# Mutating a minibinder against a HEPN domain protein

The target was the pEK499-p136 HEPN domain-containing protein from Alphaproteobacteria. Its site was mostly helical, mixing hydrophobic and charged side chains, with several loops contributing.

Target sequence: MIPNRFATEYPERCLQLLDALEPIAQDRDLFGTFSVMLASSILLVPWERASNRHPLNQEDGGGLQAALKKLEKQKWQAADFWAGNGPGEWRFSRIMGDPNEARDWQGEGGHPSFSVDANTIQRRSVGEVFRVLRNALAHGNIIYLDKDGVETGGARVQHIAFLSRYEENDEQRATAETYRLVTVREVDFLPFVRSWANWVVAHHEHDRELRVA

Starting binder, 70 residues with two helices: MTIEEAKRLKEIARILKEDLPEDYRYRLEHYPDSDDDDRETTHHLYQFQQFALSFMIVLLEEEIEELRKK

Predicted complex (target, then binder):
């Protein structure tokens, strides 16, 4: 695979795998695990390439990079990649307490992390959500929750939780008793991954057509 | 899904899995990370993607075996 096309060819091939394997994963009760693994393959390669000012991103005409920079500033629930579809049920909260003890998670203002008062997703940008997803996937900080936001042993998964230890600056990281939590309803995660991948592919192909001439 | 289709998809996953280390090496050579946390995070992301593609290969191998029993 040639590095200059990897940002979009990778999502295209992963969409082929997704389409073929999703029914098999569902039949084997592996849907949550499958969804998370595909997200790491589809979500992060284009984002990492554009965010890090990779030389090949400039050779791709810069249109995808410019589109990603615009996208990262959009509100999560109104992002262009949804293409008019609803994002489903997402939450974004700061949590306090031991990140390894989900029962101790308290959201903003001391409210439970699953309460409406703790959920700040409506004011969060794409960049803020992706930063949490990236960090959580990179460190394996992925937790499965039941409908009430309580960690499950697997049988009653309703939400996928992404926990990030990263704060805004080094001082906060050194003293942090807070973490960022992004959750999504399990059934809403793969539609997100598909919407994202299709958006990336469409923008790369459009840029190629504009550059020919 | 036919056996032929499953084998083609497995080959796709295998090729993607083989290409990831080259993409990682190319990135390190041409886009130096700004600090150790960024470099470690990037490394873990590539490792996790390797595991994800291996998982898909295993699912396809199991599907091929099930299709052969029919």
């Amino acid at each position: 695979m040639i590095p200059n096309r990897f940002a979009t060819e990778y999502p295209e091939r992963c969409l082929q795998l997704l389409d073929a394997l999703e029914p098999i994963a569902q039949d084997r009760d592996l849907f949550g695990t499958f969804s998370v693994m595909l997200a790491s393959s589809i979500l992060l390669v284009p984002w990492e390439r554009a965010s890090n000012r990779h030389p090949l991103n400039q050779e791709d005409g810069g249109g995808l990079q410019a589109a990603l920079k615009k996208l990262e500033k959009q509100k999560w629930q109104a992002a262009d990649f949804w293409a008019g579809n609803g994002p489903g049920e997402w939450r974004f909260s700061r949590i306090m307490g031991d990140p390894n003890e989900a029962r101790d998670w308290q959201g903003e203002g001391g409210h439970p992390s699953f309460s409406v008062d703790a959920n700040t997703i409506q004011r969060r940008s794409v960049g803020e959500v992706f930063r949490v997803l990236r960090n959580a996937l990179a460190h394996g900080n992925i937790i499965y929750l039941d409908k009430d936001g309580v960690e499950t042993g697997g049988a009653r998964v309703q939400h996928i939780a992404f926990l990030s230890r990263y704060e805004e600056n080094d001082e906060q990281r050194a003293t942090a008793e807070t973490y960022r939590l992004v959750t999504v309803r399990e059934v809403d995660f793969l539609p997100f991954v598909r919407s994202w991948a299709n958006w990336v592919v469409a923008h790369h192909e459009h840029d190629r057509e504009l550059r020919v001439a | 899904m036919t056996i032929e289709e499953a084998k083609r998809l497995k080959e796709i996953a295998r090729i993607l899995k083989e290409d990831l280390p080259e993409d990682y090496r190319y990135r390190l050579e041409h886009y130096p990370d700004s600090d150790d946390d960024d470099r470690e995070t990037t490394h873990h992301l590539y490792q996790f993607q390797q595991f994800a593609l291996s998982f898909m290969i295993v699912l396809l191998e199991e599907e091929i075996e099930e299709l052969r029993k029919k």

All structures and binding effects described here were inferred by computation, not observed experimentally. Each candidate was compared with the working design, the best found up to that point. Mutations always refer to the binder.

## F48K and L53F

In the second helix, F48 lay against target V36 and S40, and L53 against target Y10. Introducing F48K and L53F gave a predicted improvement in binding. K48 made only glancing contacts, whereas F53 reached target Y10, C14, L17 and S41. The larger ring plausibly filled this mostly hydrophobic space better, although neither mutation was tested alone. This candidate became the working design.

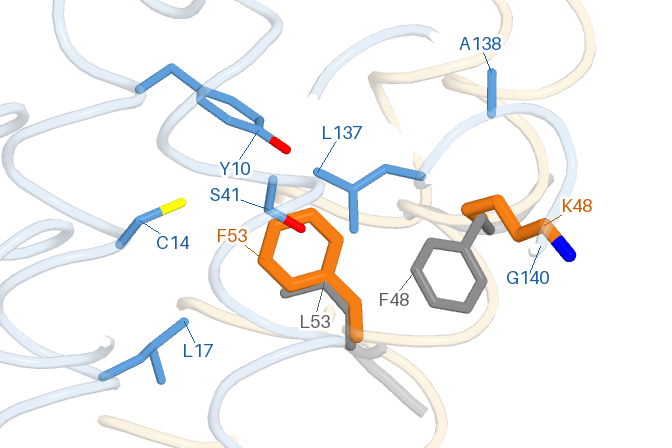
F48K and L53F near target Y10, C14, L17 and A138, with old side chains gray, new ones orange and target residues blue. Dashes in these pictures mark polar contacts in a single prediction; the description keeps to bonds found in a majority of the models.

## R14P, L16N and L45E

R14 had no stable contact, L16 rested on target Y10 and R13, and L45 on target L44, E48, R134 and A138. In simulations, the triple variant bound far less favorably than the working design. No reliable pose emerged. Proline may have disrupted the first helix, or the polar replacements may have suited the leucines' surroundings poorly.

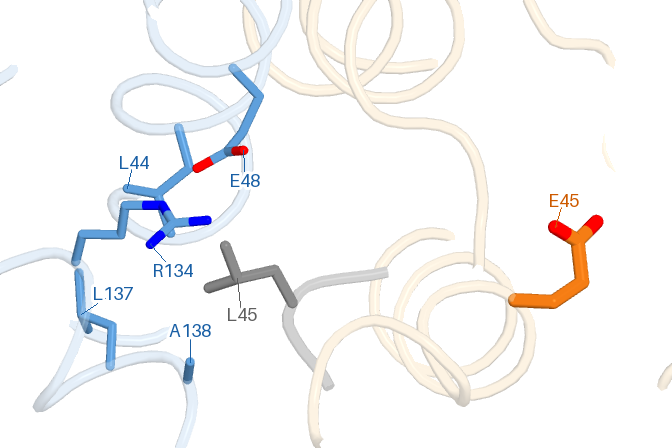
L45E, overlaid on the earlier design's pose, near target L44, E48 and R134.

## D19Q and Y31R

D19 touched target F6, while loop residue Y31 lay against target R53 and H54. With D19Q and Y31R, predicted binding stayed put. Q19 added target P3 and R31 found no lasting partner, suggesting that the tyrosine contacts were dispensable or compensated.

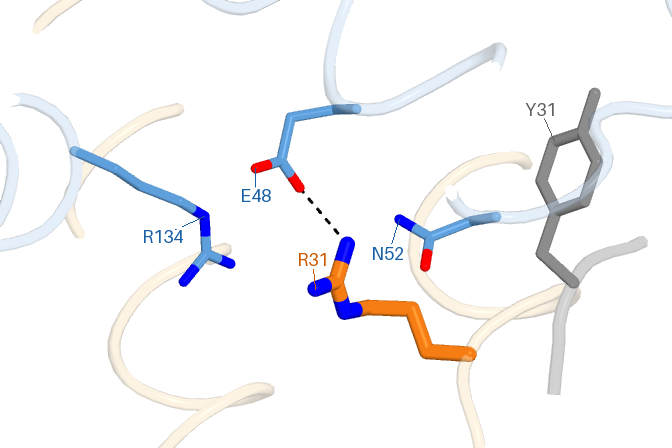
Y31R near target E48, N52 and R134, with the old binder overlaid on the new pose.

## L20I and K48L

L20 contacted target Y10, and K48 grazed target S40, L137, A138 and G140. The variant behaved in the model as a binder equivalent to the working design. I20 kept its contact and L48 settled against target S40 and L137, so extra hydrophobic packing here apparently offered little.

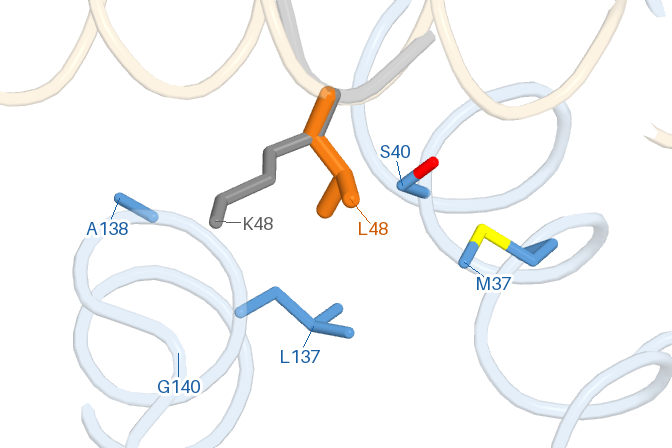
K48L near target S40, L137 and A138.

## L16A and P32A

L16 lay across target Y10 and R13; loop residue P32 had no regular partner. Once L16A and P32A were made, the predicted interaction was undermined. A16 reached only target Y10, and binder Y31 left target R53 and H54. Lost leucine packing or a looser loop could have been responsible.

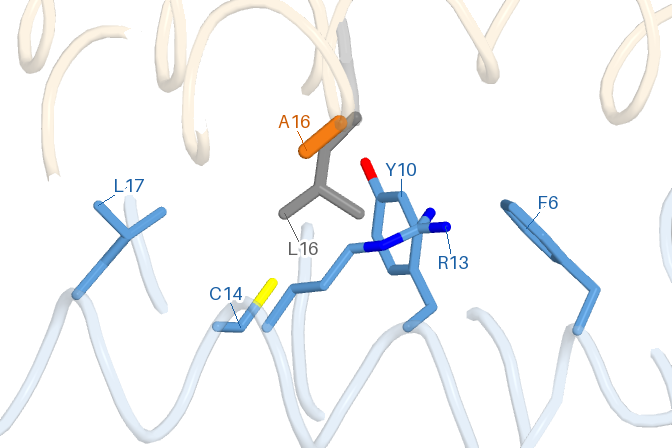
L16A near target Y10 and R13.

## L45I and E62D

L45 sat among target L44, E48, R134 and A138, and E62 formed a salt bridge with target R28. The changes were computed to be neutral for binding. Both replacements kept these contacts, as their similar chemistry would suggest.

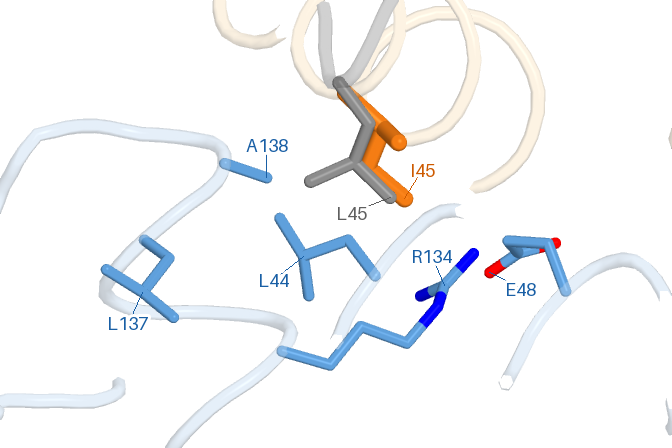
L45I near target L44, E48, R134 and A138.

## D19E and R27H

D19 touched target F6, while R27 paired with target E48 but lay near the like-charged target R53. Introducing D19E and R27H produced no real shift in predicted binding. E19 kept its contact; H27 met target R53 and H54, hydrogen bonding to the backbone of the former. These gains and the relieved repulsion may have offset the lost salt bridge.

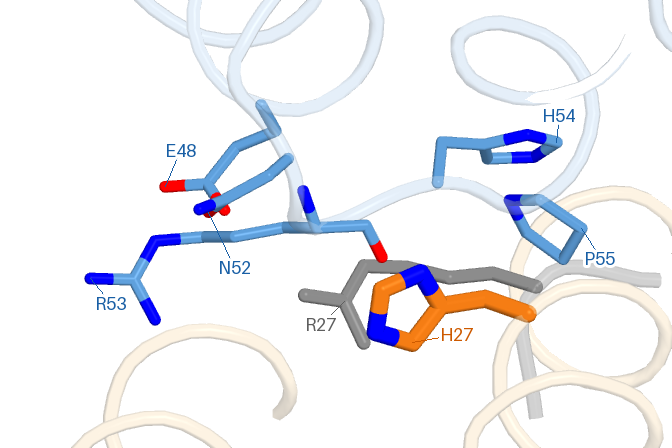
R27H near target E48, R53 and H54.

## P32A, L45R and L59S

P32 lacked a stable contact, L45 packed against target L44, E48, R134 and A138, and L59 brushed target L21, R28 and L30. In simulations, this variant bound much less favorably than the working design, and its pose was uncertain. As with L45E, a charge at binder position 45 was suspect, though accompanying mutations clouded both cases.

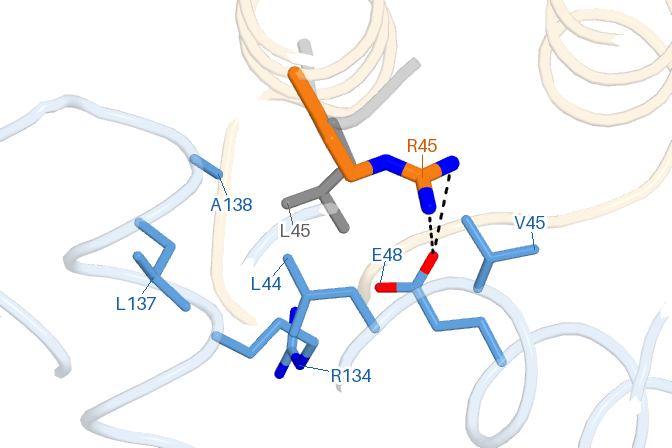
L45R near target L44, E48 and R134.

## Y31K and H44L

Y31 rested on target R53 and H54, and H44 on target A138. With Y31K and H44L, predicted binding went up. K31 formed a salt bridge with target E48 as binder R27 lost its own, and also approached the like-charged target R134. Binder L44 covered target A138 and H139. Since one salt bridge merely replaced another, the broader leucine packing was a plausible, unproven explanation. Both mutations entered the working design.

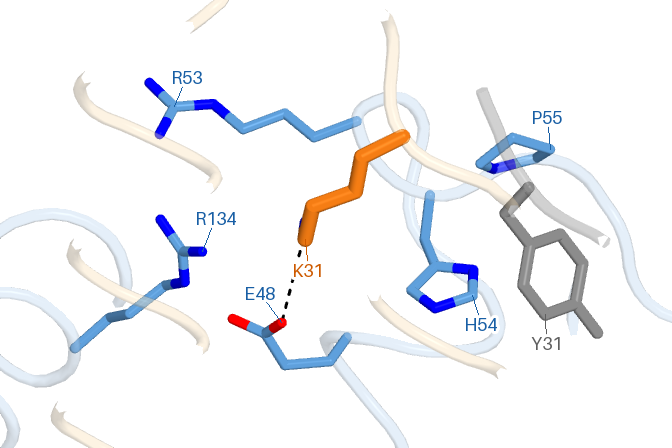
Y31K near target E48, H54 and R134, with the old binder overlaid on the new pose.

## D19Q, Q49A and F51E

D19 contacted target I2 and F6, Q49 hydrogen bonded to the backbone of target S40, and F51 lay on target M37. The variant behaved in the model as an improved binder. Q19 met target P3 and F6, A49 sat against target S41, and E51 scarcely reached target M37. Binder D23 and K31 gained backbone hydrogen bonds with target H54 and N52, respectively, while K31 left target E48. Less bulk at binder position 49 may have eased the fit, but no mutation was isolated. All three were carried into the working design.

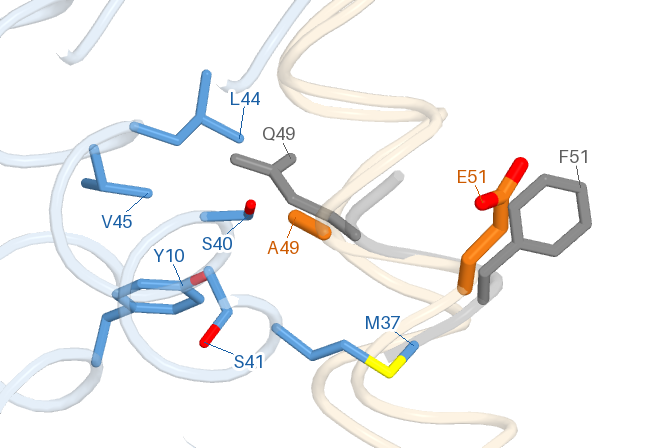
Q49A and F51E near target M37, S40 and S41.

## T42V, A52G and E65A

T42 hydrogen bonded to target E48 and R134, A52 touched target M37, and E65 had no steady partner. Once all three were mutated, the predicted interaction was essentially preserved. V42 and G52 made only faint contacts and A65 no lasting ones, suggesting that the threonine's hydrogen bonds were not essential.

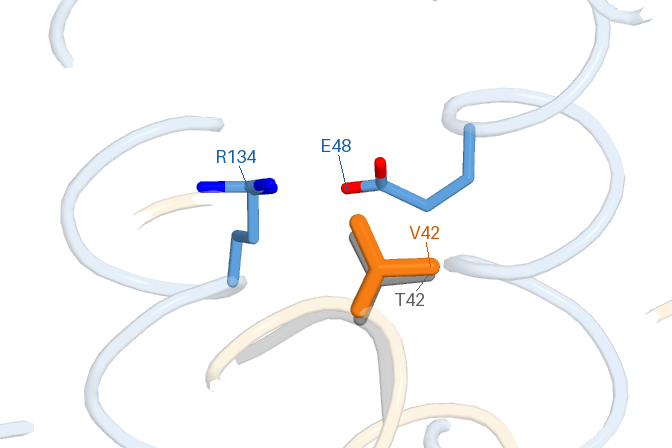
T42V near target E48 and R134.

## A52G and L60F

A52 rested on target M37 and L60 on target L21. The changes were computed to be neutral for binding. G52 again made little contact. F60 spread over target L17, A20 and L21, but binder M1 and L9 left target A20, so the ring perhaps just displaced existing packing.

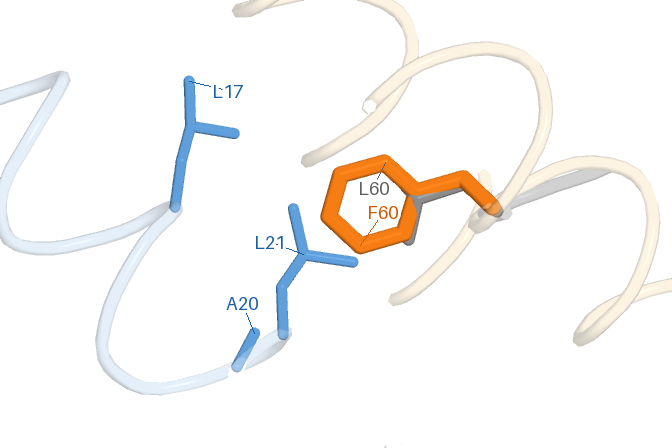
L60F near target L17, A20 and L21.

## I12T, A52G and L60Y

I12 lay against target R13 and L17, A52 against target M37, and L60 against target L21. Introducing the three mutations brought a predicted decline in binding. T12 kept its neighbors, while Y60 packed like F60 and hydrogen bonded to the backbone of target L17. Because A52G had been tolerated, the likelier cause was a hydroxyl group, from either T12 or Y60, in a hydrophobic patch.

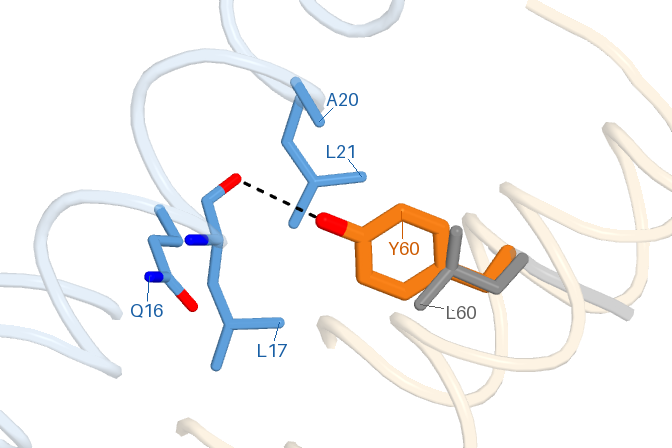
L60Y near target L17, A20 and L21.

## R27V and L45T

R27 touched target H54, and L45 contacted target L44, E48, R134, L137 and A138. In simulations, the variant bound about as favorably as the working design. V27 met target R49 and N52, while T45 retained only target L44. Binder position 45 thus seemed to accept a smaller uncharged residue despite the lost packing.

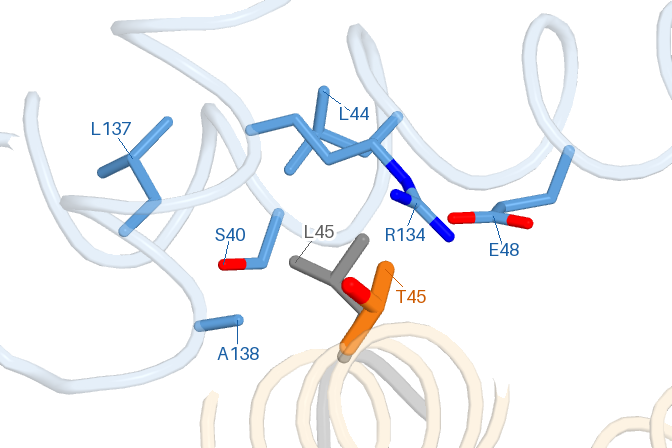
L45T near target L44, E48, R134 and L137.

## H30E and V58M

H30 rested on target P55, and V58 had no consistent contact. With H30E and V58M, predicted binding stayed level. E30 still touched the proline and M58 found no partner, implying little selectivity at either position.

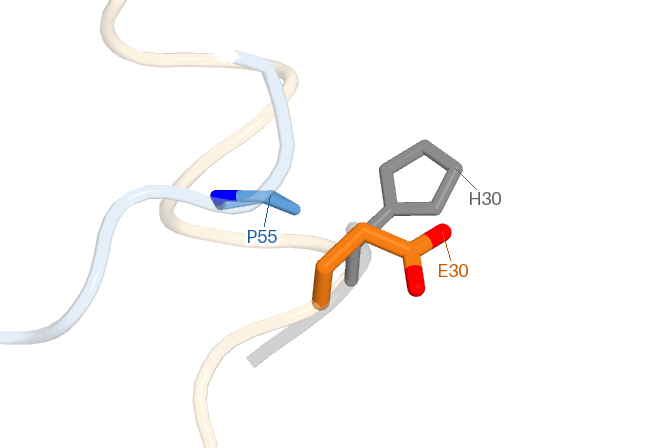
H30E beside target P55.

## R27V and H30E

R27 and H30 lay against target H54 and P55, respectively. The double variant behaved in the model much like the working design. V27 touched target N52 and H54, and E30 kept target P55, so this loop apparently did not require either original side chain.

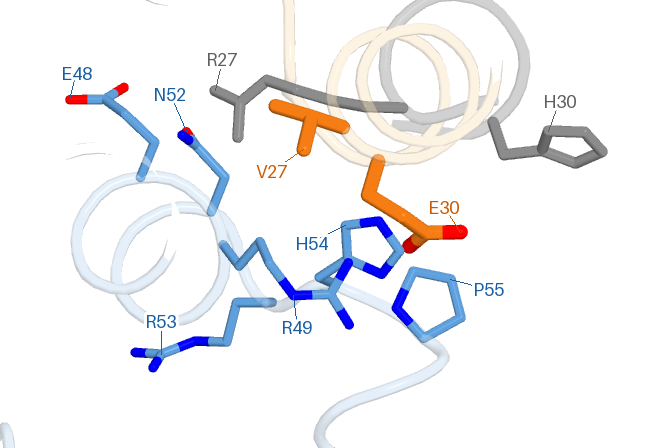
R27V and H30E near target N52, H54 and P55.

## R27V and A52G

R27 contacted target H54, and A52 target M37. Once both were mutated, the predicted interaction remained comparable. V27 met target N52, G52 only skimmed target M37 and S41, and binder D23 lost target H54. That loop contact seemed expendable.

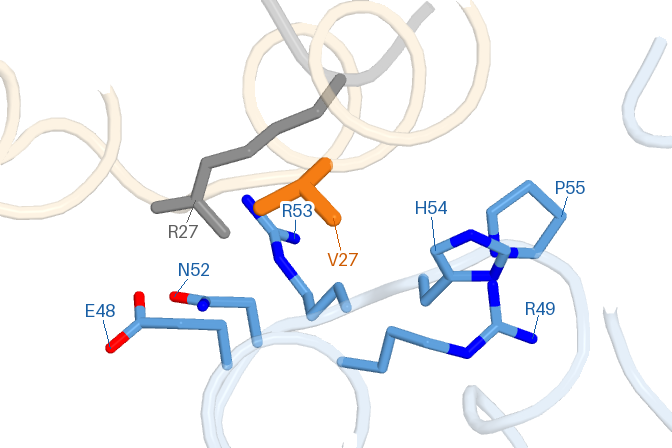
R27V near target R49, N52 and H54.

## E22A and K31R

E22 grazed target M1 and I2, and K31 hydrogen bonded to the backbone of target N52. The changes were computed to be neutral for binding. A22 remained peripheral and R31 only brushed target R53, suggesting that the lysine's hydrogen bond contributed little.

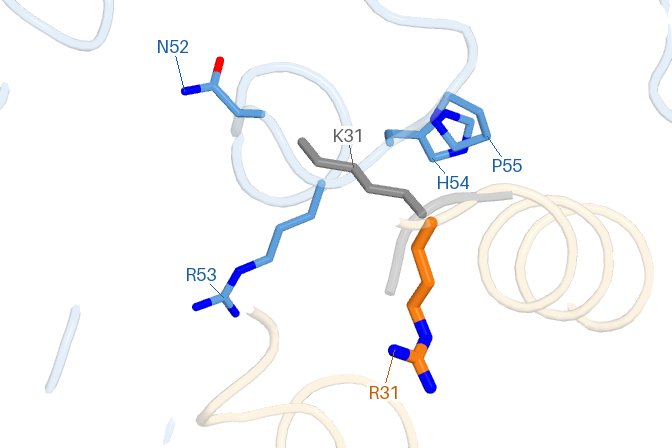
K31R near target N52 and R53.

## What the target wants from a binder

The best design combined D19Q, Y31K, H44L, F48K, Q49A, F51E and L53F. It was predicted to bind far better than the start, with a confidently modelled interface.

Final sequence: MTIEEAKRLKEIARILKEQLPEDYRYRLEHKPDSDDDDRETTHLLYQKAQEAFSFMIVLLEEEIEELRKK

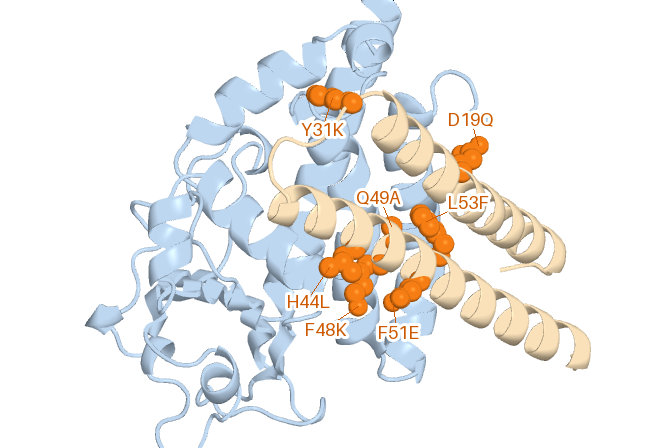
The final complex, with the target pale blue, the binder pale orange and side chains differing from the start as orange spheres.

The predictions favored a hydrophobic center. Binder I12, L16, L20, F53, F55, M56 and L60 covered the surface around target Y10, L17, L21, F34 and M37. Phenylalanine at binder position 53, alanine at 49 and leucine at 44, beside target A138 and H139, each arrived in a candidate with better predicted binding, always alongside other mutations.

Acidic residues bordered this center: binder D23, D37 and D38 paired with target R49, R173 and R134, respectively, and binder E62 and E63 with target R28. These bridges persisted, though their necessity went untested. Binder positions 19, 27, 30 and 31 tolerated varied side chains.

With the caution that mutations came in groups, the predictions favored keeping binder position 45 uncharged and position 16 large and hydrophobic. They also argued against proline within the first helix and against adding hydroxyl groups beside target L17.